Researcher: The surface our nanobody covers, on a PadR family transcriptional regulator from Xanthomonadales, is made of loops, strands and an adjoining helix.

The target sequence is: MMSHEDNSLGAARRSQLLKGLAELAVLSAMRDGPQYGLSIVDRLKQEAGLDVAEGSIYPLLHRLEKAGSVRAEWLLVDGERPRKYYELTDSGRSDLAAVTNEWSRISRSLTEFLQRRVRHDAK

The starting nanobody is: QVQLQESGGGLVQPGGSLRLSCAASGFTSKLWAMRWYRQAPGEEREFVAFIFGKRDRTNYADSVKGRFTISRDNGKNTLYLQMNSLKPEDTAVYFCVAEEKPRPPSWGQGTQVTVSS

Predicted structure:
Amino acid sequence: MMSHEDNSLGAARRSQLLKGLAELAVLSAMRDGPQYGLSIVDRLKQEAGLDVAEGSIYPLLHRLEKAGSVRAEWLLVDGERPRKYYELTDSGRSDLAAVTNEWSRISRSLTEFLQRRVRHDAK
Amino acid sequence: QVQLQESGGGLVQPGGSLRLSCAASGFTSKLWAMRWYRQAPGEEREFVAFIFGKRDRTNYADSVKGRFTISRDNGKNTLYLQMNSLKPEDTAVYFCVAEEKPRPPSWGQGTQVTVSS
């Protein structure tokens, strides 16, 4: 049974490993049309098992908007605070495809590399 | 909180048309974002169309573009999907989805559309 401190260290290491995947995850969360920013966070947690902090997701969305991969729209609703919705542009859909392909290559190569030492040592 | 009821599904021959409706109730503010999804047996849920914002901006999945039209009433509480030139590949359960508050979106129970000769 792992202690509380061990769980905290394991969570920090998992977060560090997933840091490079944030763009892929966020782009993927928007493939079905406009998403409210907090819905992106929930979707990543529920569908991909990724706990991305709210403070991390909005700077990323801003960068993607500046890069032309994402567009945003403010929706004003009577009696409610404004909501900002985010959507992939055509360029953003191309970016999602490209990043997905690169991830497939990297994940396959890294998995093979990590398993090679076990096979060579078993000689 | 938001209740969604789809209707208008059925059996239709290839090339035919159907109009789906989705009645929304139990919301406290306007439903600015509404969507149609569909799910064929053994497949993952697929996006079909959305309608969004004050001006009812729309977009469609490539597979239905030019054949399907999403719309809604002025009160934004009844969502429609006009489906023309139906193909066997359109056979699925169609779901209405609406978002009043973040997390989670509200889903209807679905209406079956079957395109078969």
């Amino acid at each position: 049974m792992m202690s509380h401190e061990d769980n905290s260290l394991g969570a920090a290491r998992r977060s560090q490993l997933l840091k490079g995947l944030a763009e892929l995850a966020v782009l993927s969360a928007m493939r079905d049309g406009p998403q409210y920013g907090l819905s992106i966070v929930d979707r990543l947690k529920q569908e991909a098992g990724l706990d991305v902090a709210e403070g991390s997701i909005y700077p990323l969305l801003h960068r993607l908007e500046k890069a032309g991969s994402v567009r945003a729209e403010w929706l004003l609703v009577d009696g409610e605070r404004p909501r900002k919705y985010y959507e992939l542009t055509d360029s953003g859909r191309s970016d999602l495809a490209a990043v997905t392909n690169e991830w497939s290559r990297i994940s396959r190569s890294l998995t093979e590399f990590l398993q090679r030492r076990v096979r060579h040592d078993a000689k | 909180q938001v209740q969604l009821q789809e209707s208008g599904g059925g059996l239709v021959q290839p090339g035919g048309s159907l109009r789906l409706s989705c009645a929304a109730s139990g919301f406290t503010s306007k439903l600015w974002a509404m969507r149609w999804y569909r799910q064929a047996p053994g497949e993952e849920r697929e996006f079909v169309a959305f309608i969004f914002g004050k001006r009812d901006r729309t977009n469609y999945a490539d597979s239905v573009k030019g054949r399907f039209t999403i719309s809604r009433d002025n009160g934004k509480n009844t969502l429609y999907l006009q489906m023309n030139s139906l193909k066997p590949e359109d056979t699925a359960v169609y779901f209405c989805v609406a978002e009043e508050k973040p997390r989670p979106p509200s889903w209807g129970q679905g209406t079956q559309v079957t395109v078969s000769s």

Modeller: Numbering runs sequentially along each chain, without an antibody scheme. The structures, and every verdict on whether binding rises, falls or holds, come from computation rather than measurement. Each variant is compared with the template, the best design so far.

Researcher: What happens on changing the binder's arginine 35 to tryptophan, in CDR1?

Modeller: Arg35 hydrogen-bonds to the backbone of target Pro34. The replacement is predicted to be deleterious, and no reliable pose emerges. A rigid indole probably cannot reproduce arginine's flexible reach.

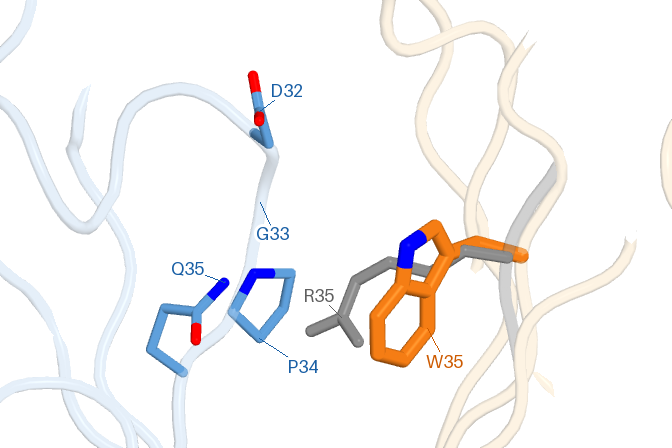
Arginine 35 to tryptophan, overlaid on the template's pose near target Asp32 to Gln35, with the old side chain gray, the new orange and the target blue. The close-ups each come from a single predicted structure, whose polar contacts are dashed; the text follows the consensus of the predictions, so the two can differ.

Researcher: And serine 29 to histidine with arginine 57 to asparagine?

Modeller: Ser29 hydrogen-bonds to target Glu80, while Arg57 in CDR2 forms salt bridges with target Glu73 and Glu87, close to the target's like-charged Arg71. The variant underperforms in silico, and its placement is uncertain. Losing the salt bridges could explain this, though either replacement may contribute.

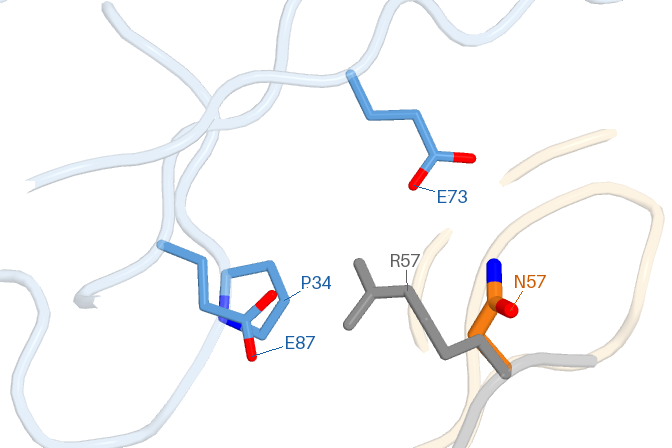
Arginine 57 to asparagine, overlaid on the template's pose near target Pro34, Glu73 and Glu87.

Researcher: What about tryptophan 32 to leucine with alanine 33 to isoleucine?

Modeller: Trp32 rests on target Leu75 and Val77, and Ala33 grazes target Tyr85. This variant is predicted to bind more tightly and becomes the template. Leu32 keeps both partners and adds Tyr85, while Ile33 settles against target Pro34. Branched aliphatic groups seem to suit this nonpolar patch, although their contributions cannot be separated.

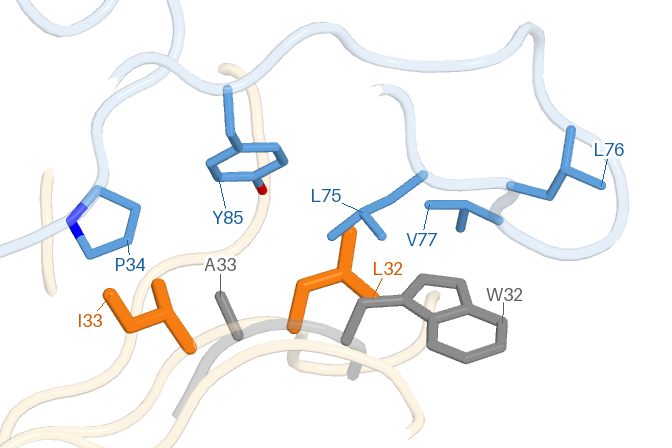
Tryptophan 32 to leucine and alanine 33 to isoleucine, with target Pro34, Leu75, Val77 and Tyr85.

Researcher: Serine 29 to leucine, together with phenylalanine 50 to histidine?

Modeller: Ser29 now only brushes target Val77, Glu80 and Arg83; Phe50 lies against target Gly33 and Pro34. The predicted effect is strongly negative, with no dependable pose. A polar imidazole may cover that loop poorly, but Leu29 could share the blame.

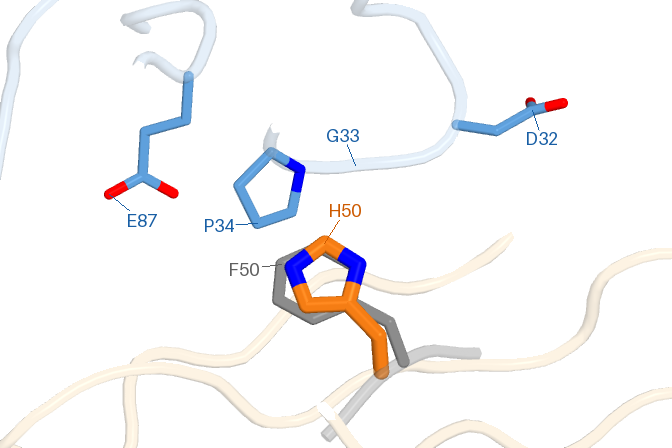
Phenylalanine 50 to histidine beside target Asp32, Gly33 and Pro34.

Researcher: How about isoleucine 33 to threonine and phenylalanine 50 to glutamine?

Modeller: Both original residues contact target Pro34, and Phe50 also covers Gly33. Binding is predicted to be much weaker, and the complex cannot be modelled confidently. Together these polar replacements presumably strip the proline of hydrophobic cover.

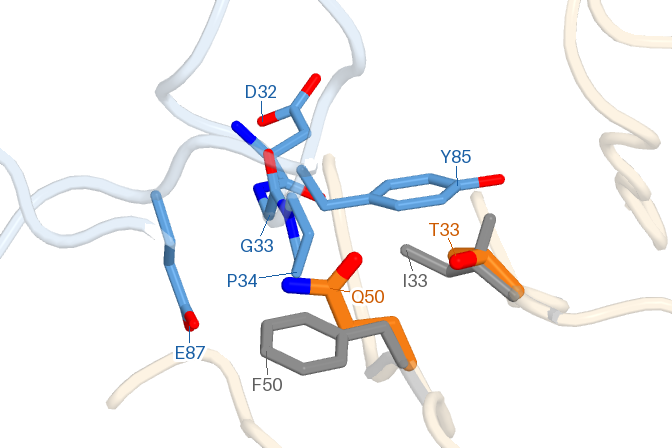
Isoleucine 33 to threonine and phenylalanine 50 to glutamine, overlaid on the template's pose near target Gly33 and Pro34.

Researcher: What does glycine 53 to phenylalanine do?

Modeller: Gly53 lightly touches target Leu75. The replacement is computed to be unfavorable. The new ring finds no lasting partner, although binder Phe50 gains contact with target Asp32. The contacts do not explain the decline.

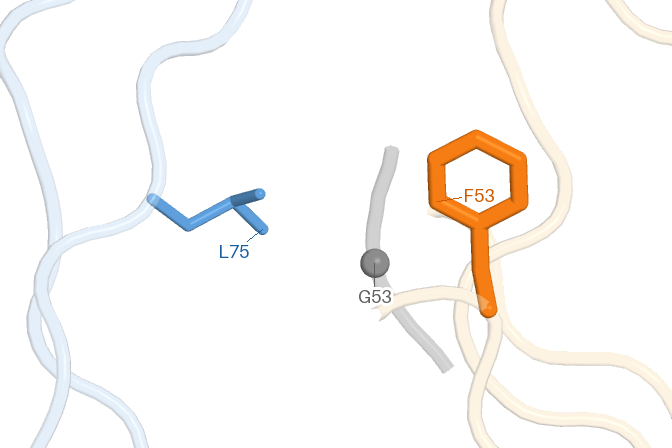
Glycine 53 to phenylalanine near target Leu75.

Researcher: In CDR3, lysine 101 to arginine?

Modeller: Lys101 sits near target Arg83, which is also positive. The replacement is predicted to be neutral, so the template keeps lysine. Arg101 leans on target Tyr36 and Arg83, but the like charges remain and may offset that packing.

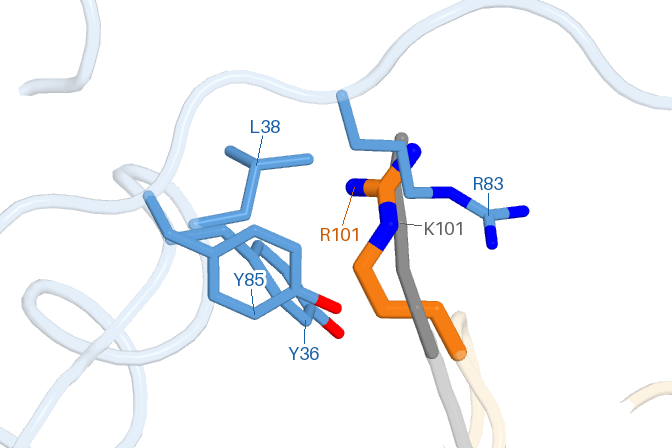
Lysine 101 to arginine with target Tyr36 and Arg83.

Researcher: And phenylalanine 52 to tyrosine?

Modeller: Phe52 nestles among target Pro34, Leu75 and Tyr85. The replacement is predicted to be strongly deleterious, leaving no trustworthy pose. Only a hydroxyl is added, which suggests a snug site with little room for it, or no partner to compensate for its burial.

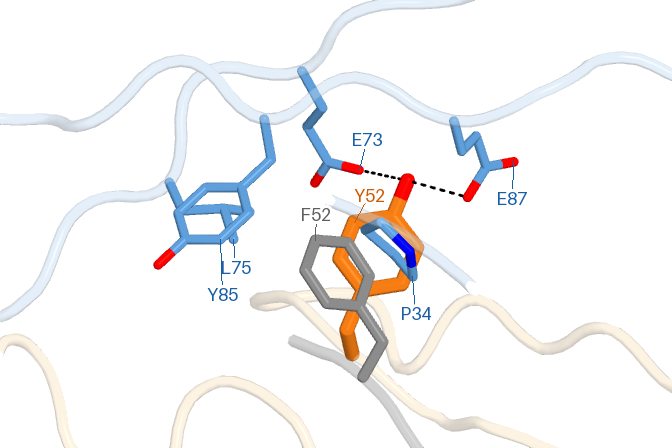
Phenylalanine 52 to tyrosine among target Pro34, Leu75 and Tyr85.

Researcher: What of phenylalanine 50 to asparagine with lysine 101 to tyrosine?

Modeller: Phe50 covers target Gly33 and Pro34, and Lys101 neighbors target Arg83. The pair underperforms in silico. Tyr101 packs against target Tyr36 and Arg83, hydrogen-bonding to the latter, and binder Ile33 reaches target Tyr85. Asn50, however, only skims the loop, a loss that plausibly outweighs those gains.

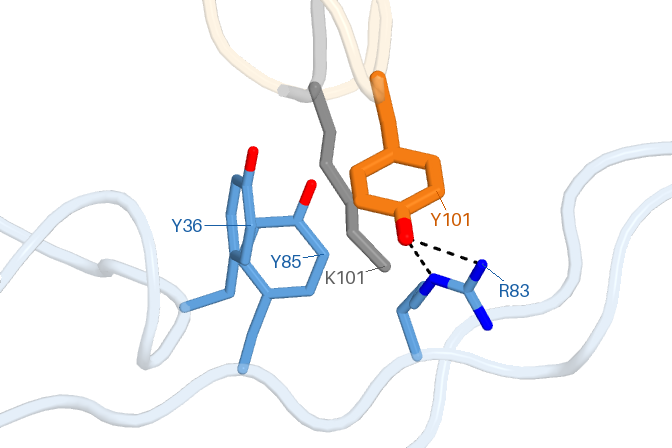
Lysine 101 to tyrosine with target Tyr36, Arg83 and Tyr85.

Researcher: Arginine 57 to tyrosine, plus lysine 101 to valine?

Modeller: Arg57 pairs with target Glu73 and Glu87, whereas Lys101 faces a like charge in target Arg83. The predicted effect is sharply negative, and the binding mode is unresolved. Suspicion again falls on the missing salt bridges, though Arg57 has not been replaced alone.

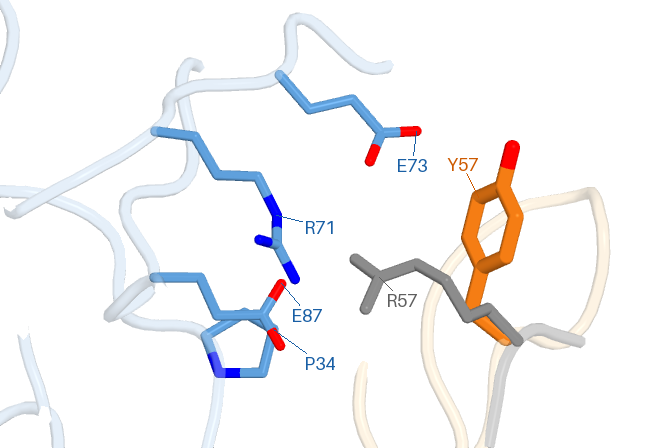
Arginine 57 to tyrosine, overlaid on the template's pose near target Arg71, Glu73 and Glu87.

Researcher: What about arginine 35 to glycine?

Modeller: In this template Arg35 hydrogen-bonds to the backbone of target Asp32 and Pro34. The variant is predicted to bind far more weakly, with no convincing pose. Glycine offers no side chain to donate those bonds and may also loosen the binder's own strand.

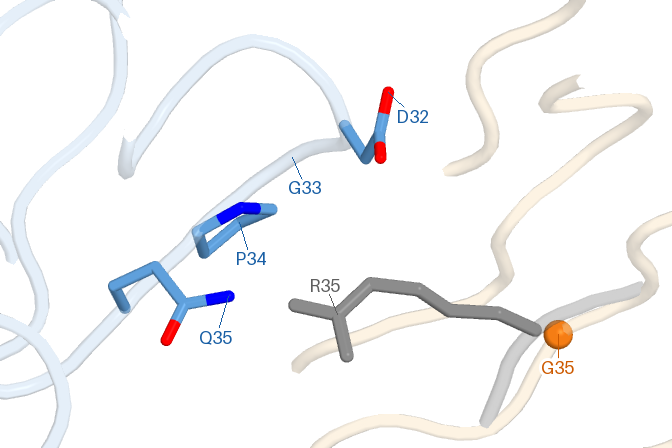
Arginine 35 to glycine, overlaid on the template's pose near target Asp32 to Gln35.

Researcher: And arginine 35 to glutamine with phenylalanine 52 to leucine?

Modeller: Arg35 holds the target loop's backbone, and Phe52 contacts target Pro34, Leu75 and Tyr85. The combination is computed to be highly unfavorable, and its docking is unclear. Glutamine may be too short and leucine may underfill the aromatic site; either could be responsible.

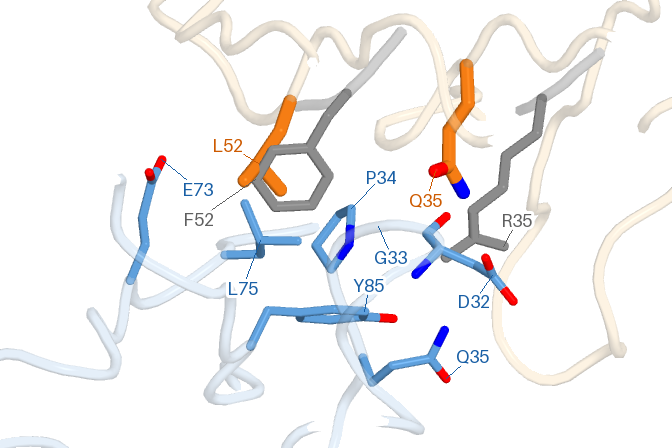
Arginine 35 to glutamine and phenylalanine 52 to leucine, with target Asp32, Pro34, Leu75 and Tyr85.

Researcher: Suppose we change arginine 35 to tyrosine and lysine 101 to tyrosine?

Modeller: Arg35 bonds to the backbone at target Asp32 and Pro34, and Lys101 lies beside target Arg83. The predicted effect is negative. Tyr101 contacts target Tyr36, Leu38 and Arg83, but Tyr35 merely grazes the loop. The extra packing apparently cannot make up for the lost hydrogen bonds.

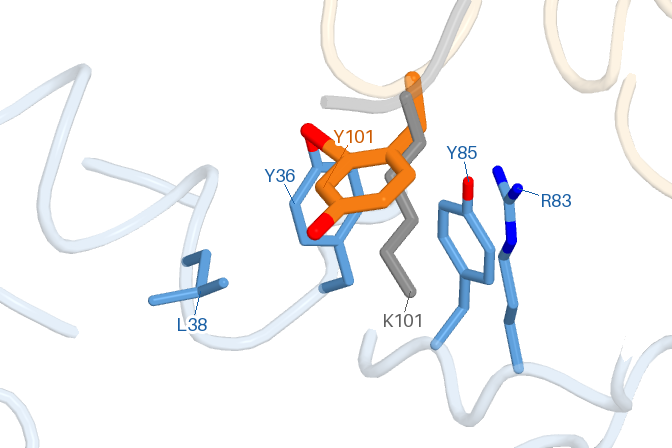
Lysine 101 to tyrosine with target Tyr36, Leu38 and Arg83.

Researcher: Phenylalanine 52 to tyrosine with proline 102 to threonine?

Modeller: Phe52 sits against target Pro34, Leu75 and Tyr85, while Pro102 brushes target Tyr36 and Asp42. This variant badly underperforms in silico and yields no reliable pose. Tyr52 alone behaves the same way, so we learn little about Thr102.

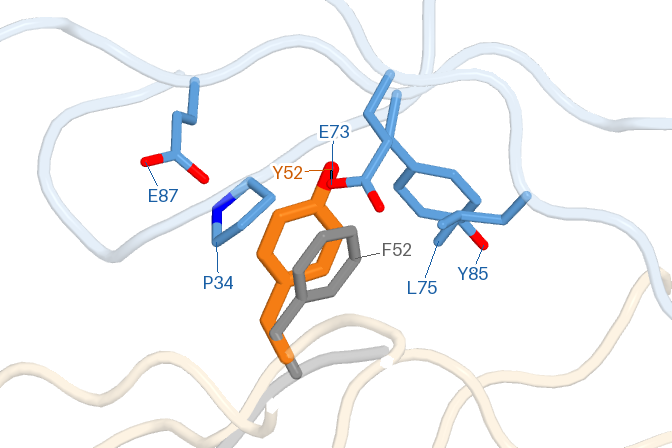
Phenylalanine 52 to tyrosine near target Pro34, Leu75 and Tyr85.

Researcher: What does lysine 101 to proline do?

Modeller: Lys101 places its positive charge near target Arg83. The replacement is predicted to be beneficial and enters the template. Pro101 packs against target Tyr36 and Arg83, and its backbone accepts a hydrogen bond from Arg83. Unlike arginine, proline packs without the likely repulsion, and it may also stiffen CDR3.

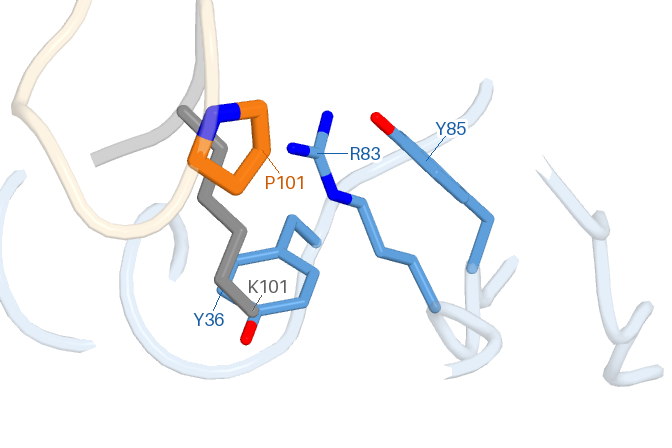
Lysine 101 to proline with target Tyr36, Arg83 and Tyr85.

Researcher: And phenylalanine 50 to valine?

Modeller: Phe50 now spans target Asp32, Gly33 and Pro34. The variant is predicted to bind more weakly. Val50 retains only Pro34. Binder Ile33 gains target Tyr85, but binder Leu32, Tyr37 and Phe52 lose their packing with target Tyr85, Asp32 and Leu75, respectively. Hydrophobicity alone seems insufficient; the ring's breadth probably helps seat its neighbors.

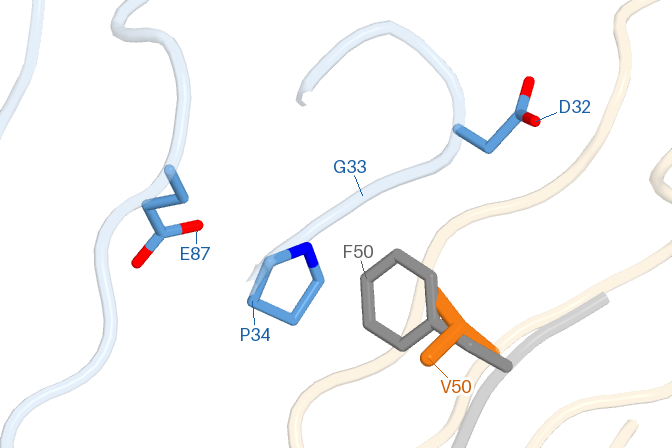
Phenylalanine 50 to valine beside target Asp32, Gly33 and Pro34.

Researcher: How about lysine 30 to serine with proline 105 to tryptophan?

Modeller: Lys30 makes glancing contact with target Val77 and Arg83, and Pro105 has no consistent partner. The pair outperforms the template in silico and takes its place. Ser30 hydrogen-bonds to target Glu80 through side chain and backbone, and to Arg83 through backbone. Trp105 lies against target Arg43, as aromatic rings often do with arginine. Binder Leu32 also reaches Arg83, while binder Arg35 loses its bond to target Asp32. Either new anchor, or both, could account for the gain.

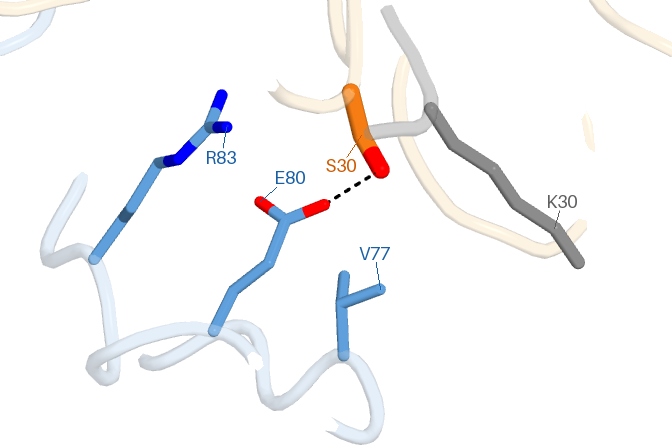
Lysine 30 to serine with target Val77, Glu80 and Arg83.

Researcher: And glutamate 99 to aspartate with tryptophan 105 to tyrosine?

Modeller: Glu99 hydrogen-bonds to target Ser39, and Trp105 rests on target Arg43. The combination is predicted to be neutral, so the template stands. The shorter Asp99 loses its bond, but Tyr105 keeps Arg43 and hydrogen-bonds to target Gln35, and binder Arg35 regains the backbone of target Asp32. Gains and losses may cancel.

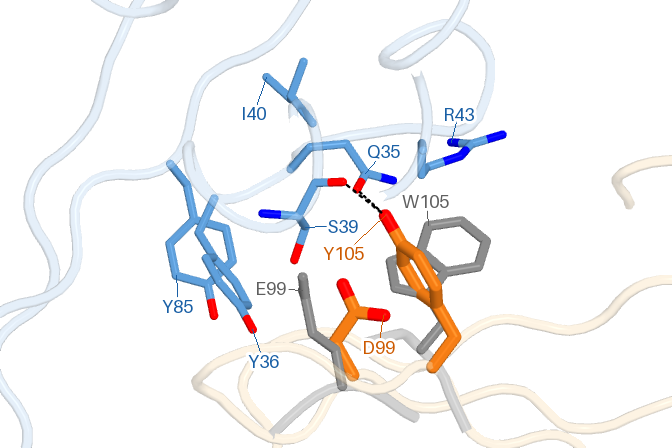
Glutamate 99 to aspartate and tryptophan 105 to tyrosine, with target Gln35, Ser39 and Arg43.

Researcher: Which design is best overall?

Modeller: The one carrying Ser30, Leu32, Ile33, Pro101 and Trp105. It is predicted to bind much more tightly than the start, with moderate confidence in the modelled interface.

Its sequence is: QVQLQESGGGLVQPGGSLRLSCAASGFTSSLLIMRWYRQAPGEEREFVAFIFGKRDRTNYADSVKGRFTISRDNGKNTLYLQMNSLKPEDTAVYFCVAEEPPRPWSWGQGTQVTVSS

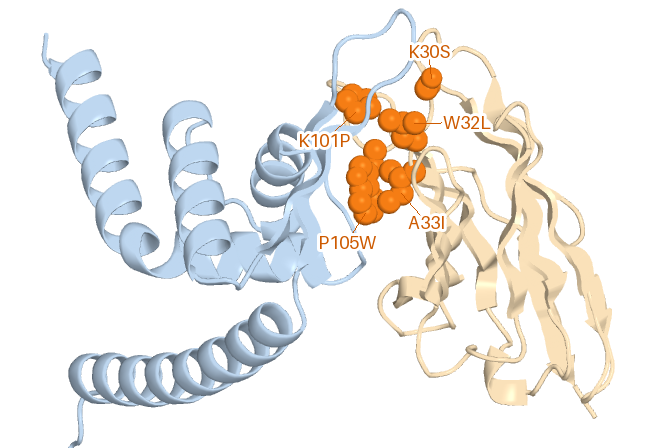
The final complex, with the target pale blue, the binder pale orange and side chains that differ from the start as orange spheres.

Researcher: What does this target want from a binder?

Modeller: The predictions favor a hydrophobic center, with binder Ile33, Phe50 and Phe52 around target Pro34, and binder Leu32 on target Leu75, Val77 and Tyr85. Polar anchors surround it: binder Arg35 bonds to the target loop's backbone, framework Tyr37 to target Asp32, and binder Ser30 to target Glu80. Binder Arg57 supplies a positive partner for target Glu87, though the evidence comes only from paired replacements. In CDR3, the predictions favor proline at 101, against target Tyr36 and Arg83, and are consistent with an aromatic ring at 105 for target Arg43. On the binder, they argue against replacing Arg35, shrinking Phe50 or making it polar, adding a hydroxyl to Phe52, putting a bulky ring at 53, and keeping a positive charge at 101.